# Editing a minibinder against a Flavobterium DUF3892 protein

The binder covers a surface rich in aromatic side chains, formed by strands and neighbouring loops of a DUF3892 domain-containing protein from an unclassified Flavobacterium. The 64-residue minibinder meets it mainly with its first helix and the loop that follows.

Target sequence: MQKGKPKSAYLISGVWRDYGQVTHYAVHELYDPGVSGIRKFSKEKTIELVISSGLPFYTWEWNYDKGHFEMGEAIHAVHDHYLWTTSKNEMRKSLGHLISYSWLPDE

Starting binder: NIIIFKFKDPRSAALFLKYSGGPVPYNKNYEQKLSKEERKKLVEKMRKIFEKHGLKLTVEEIEQ

Predicted starting complex, target first:
Amino acid sequence: MQKGKPKSAYLISGVWRDYGQVTHYAVHELYDPGVSGIRKFSKEKTIELVISSGLPFYTWEWNYDKGHFEMGEAIHAVHDHYLWTTSKNEMRKSLGHLISYSWLPDE
Amino acid sequence: NIIIFKFKDPRSAALFLKYSGGPVPYNKNYEQKLSKEERKKLVEKMRKIFEKHGLKLTVEEIEQ
Repeated sequence: MQKGKPKSAYLISGVWRDYGQVTHYAVHELYDPGVSGIRKFSKEKTIELVISSGLPFYTWEWNYDKGHFEMGEAIHAVHDHYLWTTSKNEMRKSLGHLISYSWLPDE
Repeated sequence: NIIIFKFKDPRSAALFLKYSGGPVPYNKNYEQKLSKEERKKLVEKMRKIFEKHGLKLTVEEIEQ
């Protein structure tokens, strides 16, 4: 109704960290005509969703030259514990290159 | 009319995403097609939020 079309993917734009460890991800729903606002999901919930949702996940990465986020790399769950990205012939063992949202208010 | 929110840094964009509720375009500037009243309310809301965080809000209105 408000978002009448089904989502086609999820996007992850950033991370929350505590003591150097990722605790949460900023998850967005991709649908026509656009992208939902930030949803703060725990690491565990995000991994569950990657495994079970049946939809692809991509990074949504800030482009400093253009001043907006752009779709980036595909995200996969590894050993049901880790989220890795793949780009061309490379794998990254974490989403550590994403921006930090630890400054962002919870409310 | 179309209102475009422009950001130079990802912190400002993240703040907008948190409080705007979506939807926003992916892969381009954040434009909004809203009624005149909706535009005024959204812009006023965002100006207060950005001022609270010491961030600059840039809004461009394009007449169409």

Every structure and every verdict on binding here is a computed prediction, not a measurement. Each step edits the parent, meaning the best design so far, and is ranked against it. Edited residues always belong to the binder.

## Step 1: Ala14→Ile, Tyr19→Lys

With Ala14→Ile and Tyr19→Lys, both in the first helix, the design ranks about level with the parent. Ala14 rests against target Tyr101, while the larger isoleucine also reaches Phe69, Trp103 and Leu104. Tyr19 only grazes target Pro105, whereas lysine hydrogen-bonds to the backbone of target Glu107. Binder Leu17 trades target Phe69 for Gly37. The added contacts bring no net benefit, and neither edit is kept.

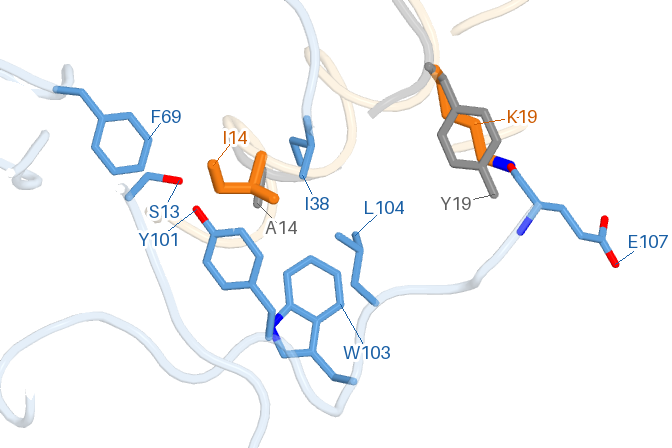
Ala14→Ile and Tyr19→Lys, with old side chains in gray, new ones in orange, and target residues including Phe69, Tyr101, Trp103 and Glu107 in blue. Dashes in these pictures mark polar contacts in a single prediction; only those that persist from model to model count as bonds in the text.

## Step 2: Tyr30→Phe

The loop edit Tyr30→Phe ranks higher. Tyrosine skims target Trp62, His68 and Phe69, but phenylalanine settles against Trp60 and Phe69. Without its hydroxyl, the ring probably fits this nonpolar patch more easily. Elsewhere, binder Gly21 gains a backbone hydrogen bond with target Gly37, although binder Lys18 and Tyr26 give up some contact. This design becomes the parent.

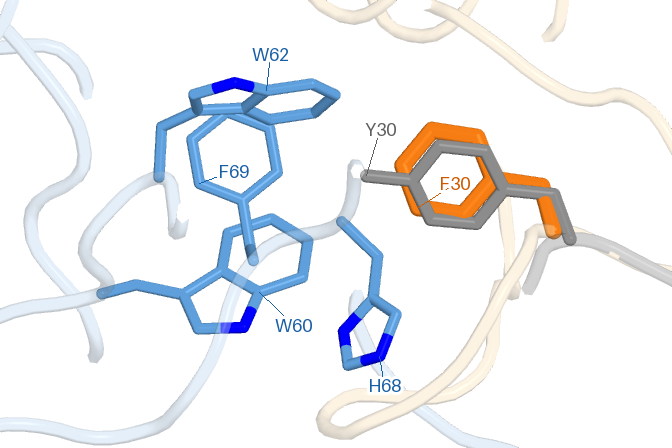
Tyr30→Phe beside target Trp60, Trp62, His68 and Phe69.

## Step 3: Pro23→Arg

Pro23→Arg leaves the ranking essentially unchanged. This loop proline lies against target Pro33 and Gly34, and arginine stretches across Tyr31, Gly34 and Val35. The backbone bond between binder Gly21 and target Gly37 disappears, perhaps offsetting the wider reach. The parent stays.

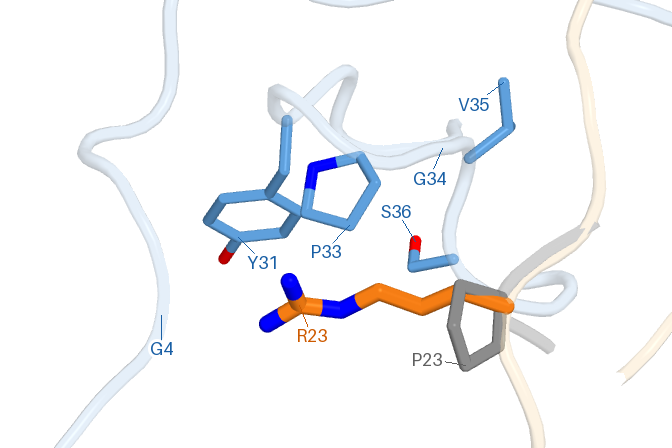
Pro23→Arg near target Tyr31, Pro33, Gly34 and Val35.

## Step 4: Ala13→His, Leu15→Tyr

Together, Ala13→His and Leu15→Tyr rank far lower. In the parent helix, Ala13 sits against target Trp62 and Leu15 against target Trp103. The variant has no reliable placement on the target. Histidine may crowd a space suited to a methyl group, but its effect cannot be separated from the tyrosine's. Both edits are dropped.

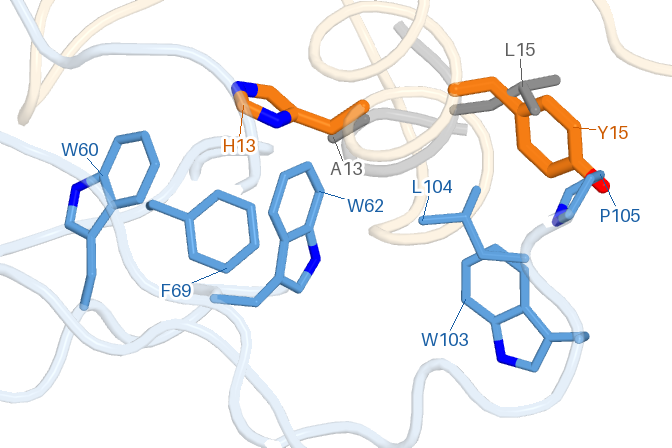
Ala13→His and Leu15→Tyr with target Trp62, Phe69, Trp103 and Leu104.

## Step 5: Ala14→Asp

Ala14→Asp sends the design far lower and is discarded. The alanine touches target Tyr101, and with aspartate no dependable complex emerges. Since isoleucine is tolerated here in step 1, size is an unlikely cause. More plausibly, it is costly to strip water from a carboxylate and bury it among hydrophobic groups.

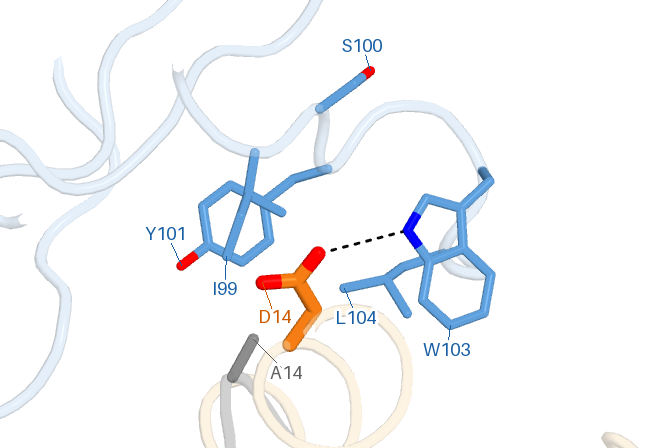
Ala14→Asp facing target Ile99, Tyr101, Trp103 and Leu104.

## Step 6: Pro10→Leu

A far lower rank follows Pro10→Leu, early in the first helix. Proline contacts target Trp62, Tyr64 and Ile99, and leucine exchanges Tyr64 for Phe69. Farther away, binder Pro23 loses target Pro33 and Gly34, and binder Phe30 loses target Trp60. The branched side chain may disturb how the whole binder sits. Proline stays.

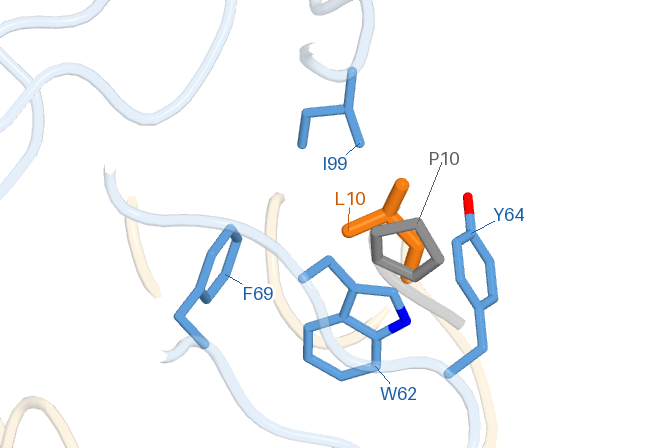
Pro10→Leu among target Trp62, Tyr64, Phe69 and Ile99.

## Step 7: Pro23→Arg, Tyr26→Gln, Asn29→Glu

The loop edits Pro23→Arg, Tyr26→Gln and Asn29→Glu rank lower and are not kept. Arg23 meets target Tyr31 and Val35. Gln26 retains target Leu30 and adds Val35, but loses tyrosine's contact with Met71 and the backbone hydrogen bond to Trp60. Position 29 remains peripheral, while binder Phe30 comes away from target Trp60. Because Arg23 alone is neutral, the other edits probably account for the drop, perhaps by loosening the loop around that tryptophan.

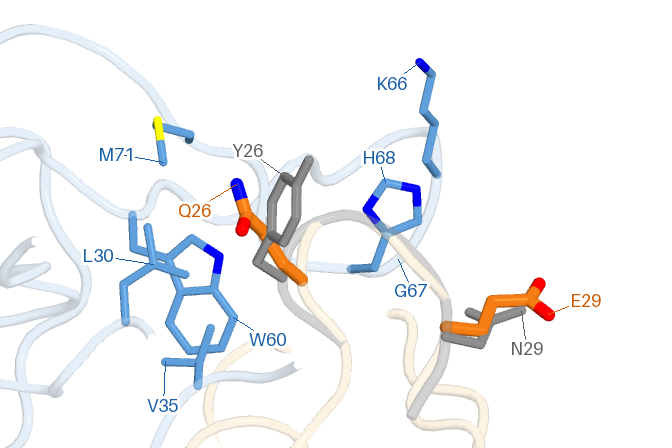
Tyr26→Gln and Asn29→Glu near target Leu30, Val35, Trp60, His68 and Met71.

## Step 8: Phe7→Met, Pro23→Arg

Pairing Phe7→Met with Pro23→Arg ranks higher. Methionine, in the loop before the helix, touches target Trp62 as phenylalanine does. Arg23 spreads over target Gln2, Tyr31, Gly34 and Val35, and binder Ala14, Leu17 and Lys18 gain target Trp103, His28 and Leu104, respectively. Comparison with step 3 points to Met7, at least alongside Arg23. Its flexibility may let the helix settle better. Both edits enter the parent.

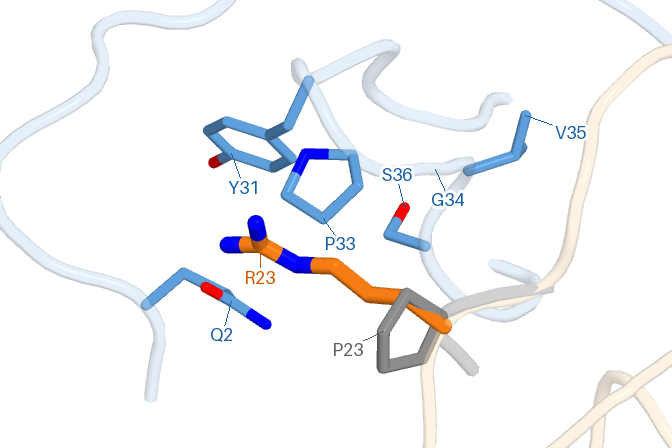
Pro23→Arg with target Gln2, Tyr31, Gly34 and Val35.

## Step 9: Lys18→Glu, Phe30→Leu

The variant carrying Lys18→Glu and Phe30→Leu ranks far lower and is set aside. In the parent, Lys18 lies along target Leu104 and hydrogen-bonds to the Pro105 backbone, while Phe30 meets target Trp60 and Phe69. The new arrangement is too uncertain to read. Glutamate cannot donate lysine's hydrogen bond, and leucine lacks a flat aromatic face, so either could contribute.

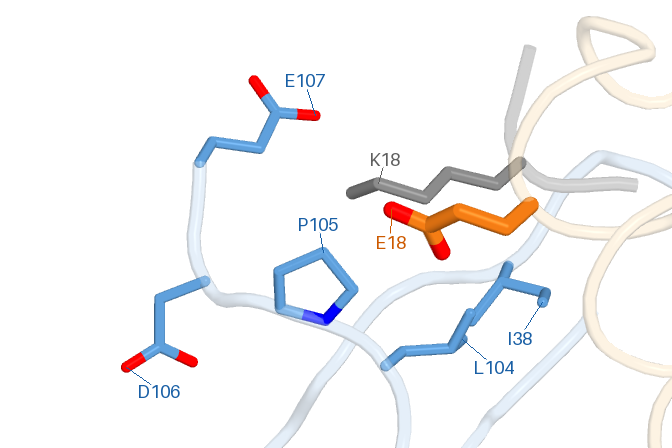
Lys18→Glu beside target Leu104, Pro105, Asp106 and Glu107.

## Step 10: Lys18→Ala, Lys28→Gln

Lys18→Ala with Lys28→Gln also ranks far lower, leaving the parent in place. No trustworthy complex is predicted. Binder Lys28 only brushes target His68 and Phe69, so suspicion falls on Lys18, whose positive charge should suit the target's acidic end at Asp106 and Glu107. Neither this step nor the previous one isolates it.

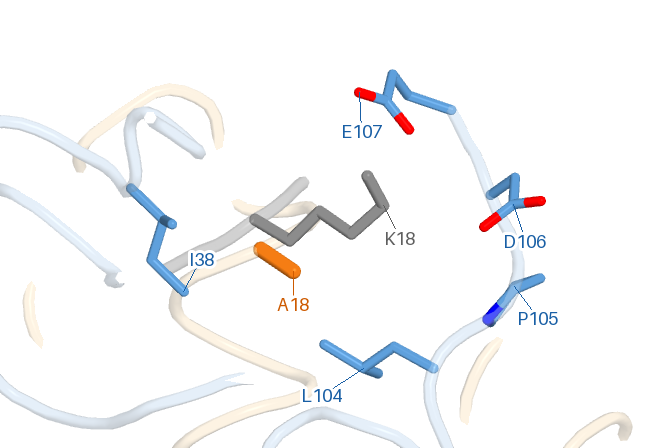
Lys18→Ala near target Ile38, Leu104, Pro105 and Asp106.

## Step 11: Asp9→Glu, Leu17→Gly, Lys28→Glu

Combining Asp9→Glu, Leu17→Gly and Lys28→Glu ranks far lower. Leu17 nestles among target His28, Ile38, Trp60 and Phe69, with a backbone hydrogen bond to Ile38, whereas glycine makes only glancing contact. The binder shifts, and its Pro10 leaves target Trp62 and Ile99. Positions 9 and 28 contribute little contact before or after. The likeliest cause is therefore glycine, which removes hydrophobic bulk and tends to destabilize helices. Nothing is kept.

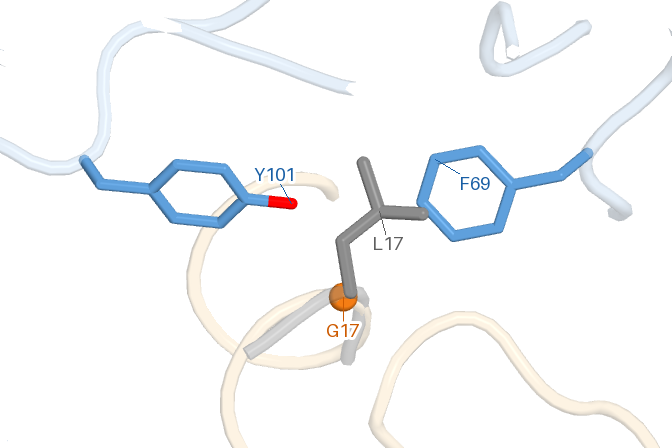
Leu17→Gly near target Phe69 and Tyr101, with the old binder overlaid on the new pose.

## Step 12: Arg23→Phe, Val24→Phe, Pro25→Val

After Arg23→Phe, Val24→Phe and Pro25→Val, the design ranks far lower. The new residues hardly reach the target. Arginine's broad contact is gone, as are Val24's backbone pairing with target Val35 and its contact with Trp60. Binder Tyr26 also loses target Trp60 and Met71. The loop's shape seems to matter more than added hydrophobicity, and the parent stands.

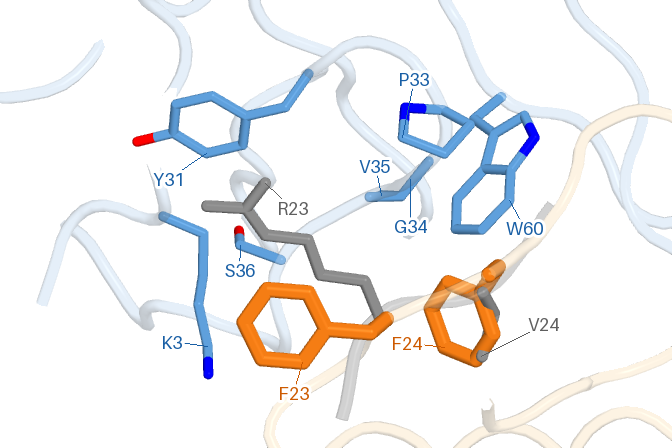
Arg23→Phe and Val24→Phe with target Tyr31, Pro33, Gly34, Val35 and Trp60.

## Step 13: Met7→Gln, Leu15→Ala, Asn27→Tyr

Met7→Gln, Leu15→Ala and Asn27→Tyr rank far lower as a set and are dropped. In the parent, Met7 covers target Trp62, Leu15 covers target Trp103 and Leu104, and Asn27 makes only light contact. The variant cannot be placed with confidence. Reduced nonpolar cover for both tryptophans is a plausible reason, though no edit is isolated.

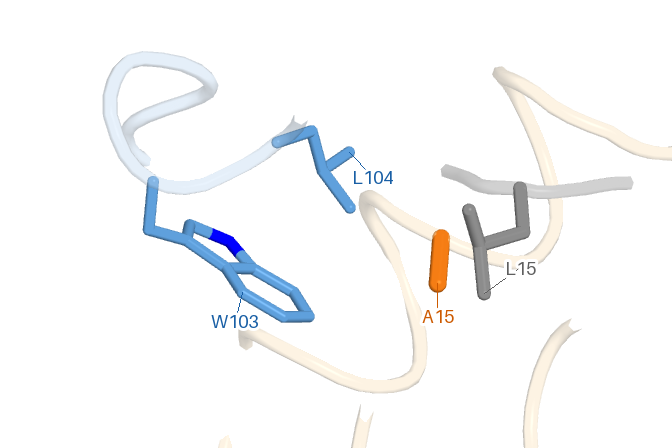
Leu15→Ala opposite target Trp103 and Leu104.

## Step 14: Ala13→His, Leu15→Met

With Ala13→His and Leu15→Met, the rank is again far lower. The parent's contacts with target Trp62, Trp103 and Leu104 give way to an uncertain placement. Methionine is a fairly mild substitute for leucine, so the repeat of step 4 strengthens the suspicion that histidine does not fit, without proving it. Neither edit carries forward.

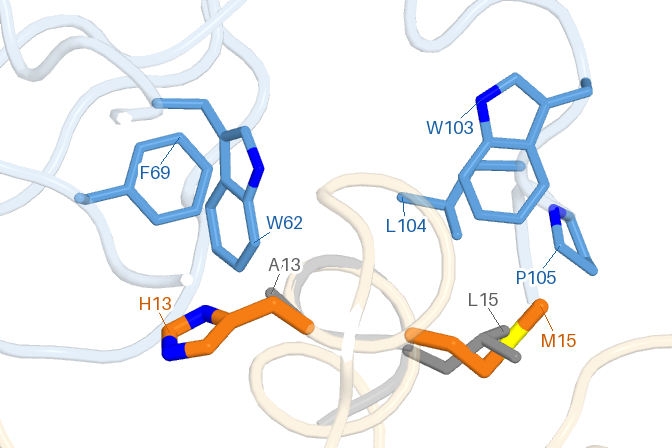
Ala13→His and Leu15→Met near target Trp62, Phe69, Trp103 and Leu104.

## Step 15: Asp9→Glu, Pro10→Met

Asp9→Glu plus Pro10→Met ranks far lower, and the parent is retained. Asp9 scarcely meets the target, while Pro10 fits against target Trp62, Tyr64 and Ile99. The variant offers no reliable contacts to compare. Flexible methionine may be a poor replacement for proline's ring, or Asp9 may help cap the helix, as aspartates often do.

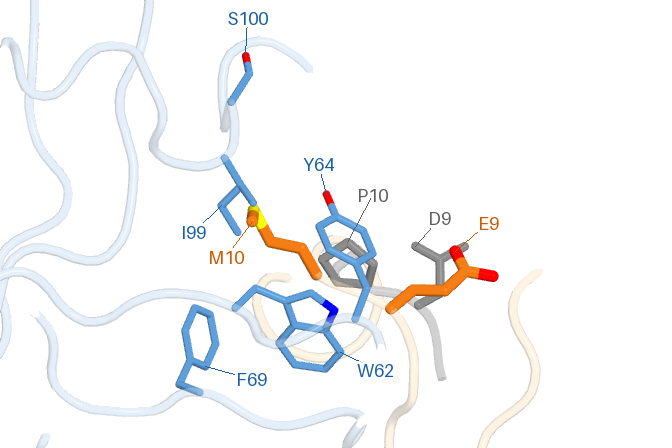
Pro10→Met and Asp9→Glu, overlaid on the parent's pose, with target Trp62, Tyr64 and Ile99.

## Step 16: Pro10→Phe, Tyr26→Gln, Asn29→Glu

The design with Pro10→Phe, Tyr26→Gln and Asn29→Glu ranks higher and becomes the parent. Phe10 keeps proline's target partners, Trp62, Tyr64 and Ile99. Gln26 preserves contact with target Leu30 and Met71 and the backbone bond to Trp60, and Glu29 stays at the margin. These largely unchanged contacts do not explain the gain. The same loop edits accompany a drop in step 7, hinting that Phe10 helps through aromatic packing, but that design also lacks Met7.

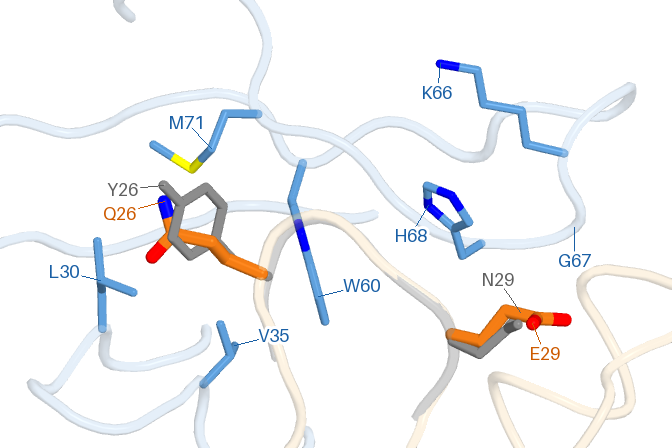
Tyr26→Gln and Asn29→Glu beside target Leu30, Trp60, His68 and Met71.

## Step 17: Ala13→Gly, Tyr19→Glu

Ala13→Gly and Tyr19→Glu together rank far lower and are rejected. No convincing placement is found. Glycine removes the methyl group that meets target Trp62 and may loosen the helix. Tyr19 grazes target Pro105 and Glu107, so glutamate there could face charge repulsion. Either effect might be responsible.

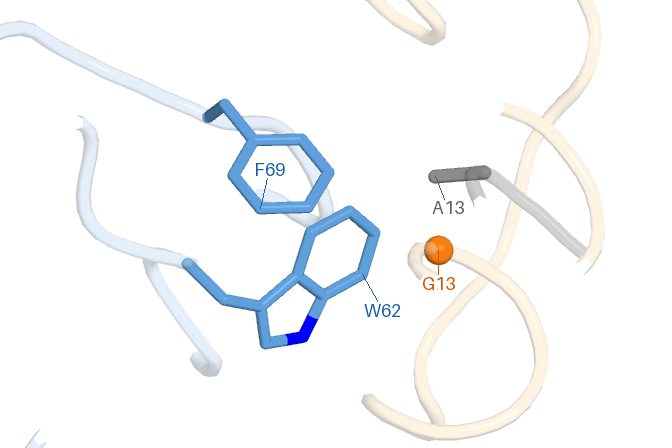
Ala13→Gly next to target Trp62 and Phe69.

## The final design and what the target wants

The best design comes from step 16 and ranks far higher than the start, with a confidently predicted interface. It carries Phe7→Met, Pro10→Phe, Pro23→Arg, Tyr26→Gln, Asn29→Glu and Tyr30→Phe.

Final binder: NIIIFKMKDFRSAALFLKYSGGRVPQNKEFEQKLSKEERKKLVEKMRKIFEKHGLKLTVEEIEQ

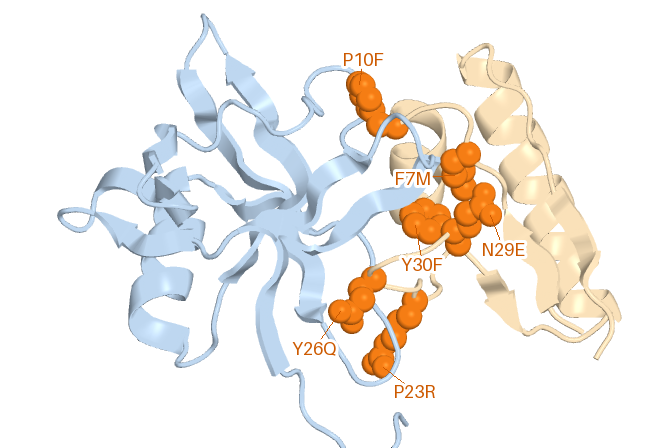
The final complex, with the target in pale blue, the binder in pale orange, and side chains that differ from the start as orange spheres.

The predictions favor a helix with a closely fitted nonpolar face. Binder position 10 does best with a ring, phenylalanine or proline, against target Trp62, Tyr64 and Ile99, with binder Met7 nearby. The favored helix keeps a small Ala13 against target Trp62, a nonpolar residue 14 against target Tyr101, Leu15 on target Trp103, and Leu17 among target Ile38, Trp60 and Phe69. Binder Lys18 supplies a positive hydrogen-bond donor near the target's acidic end.

In the following loop, the predictions favor phenylalanine over tyrosine at position 30, facing target Trp60 and Phe69, and they accommodate Arg23. They also favor preserving the backbone bonds from binder Val24 to target Val35 and from binder residue 26 to target Trp60.

The clearest choices to avoid are aspartate at binder position 14 and leucine at 10, each tested alone. Combined edits also argue, less directly, against histidine at 13, glycine at 13 or 17, replacing Lys18, and rebuilding positions 23 to 25 with bulky hydrophobic residues.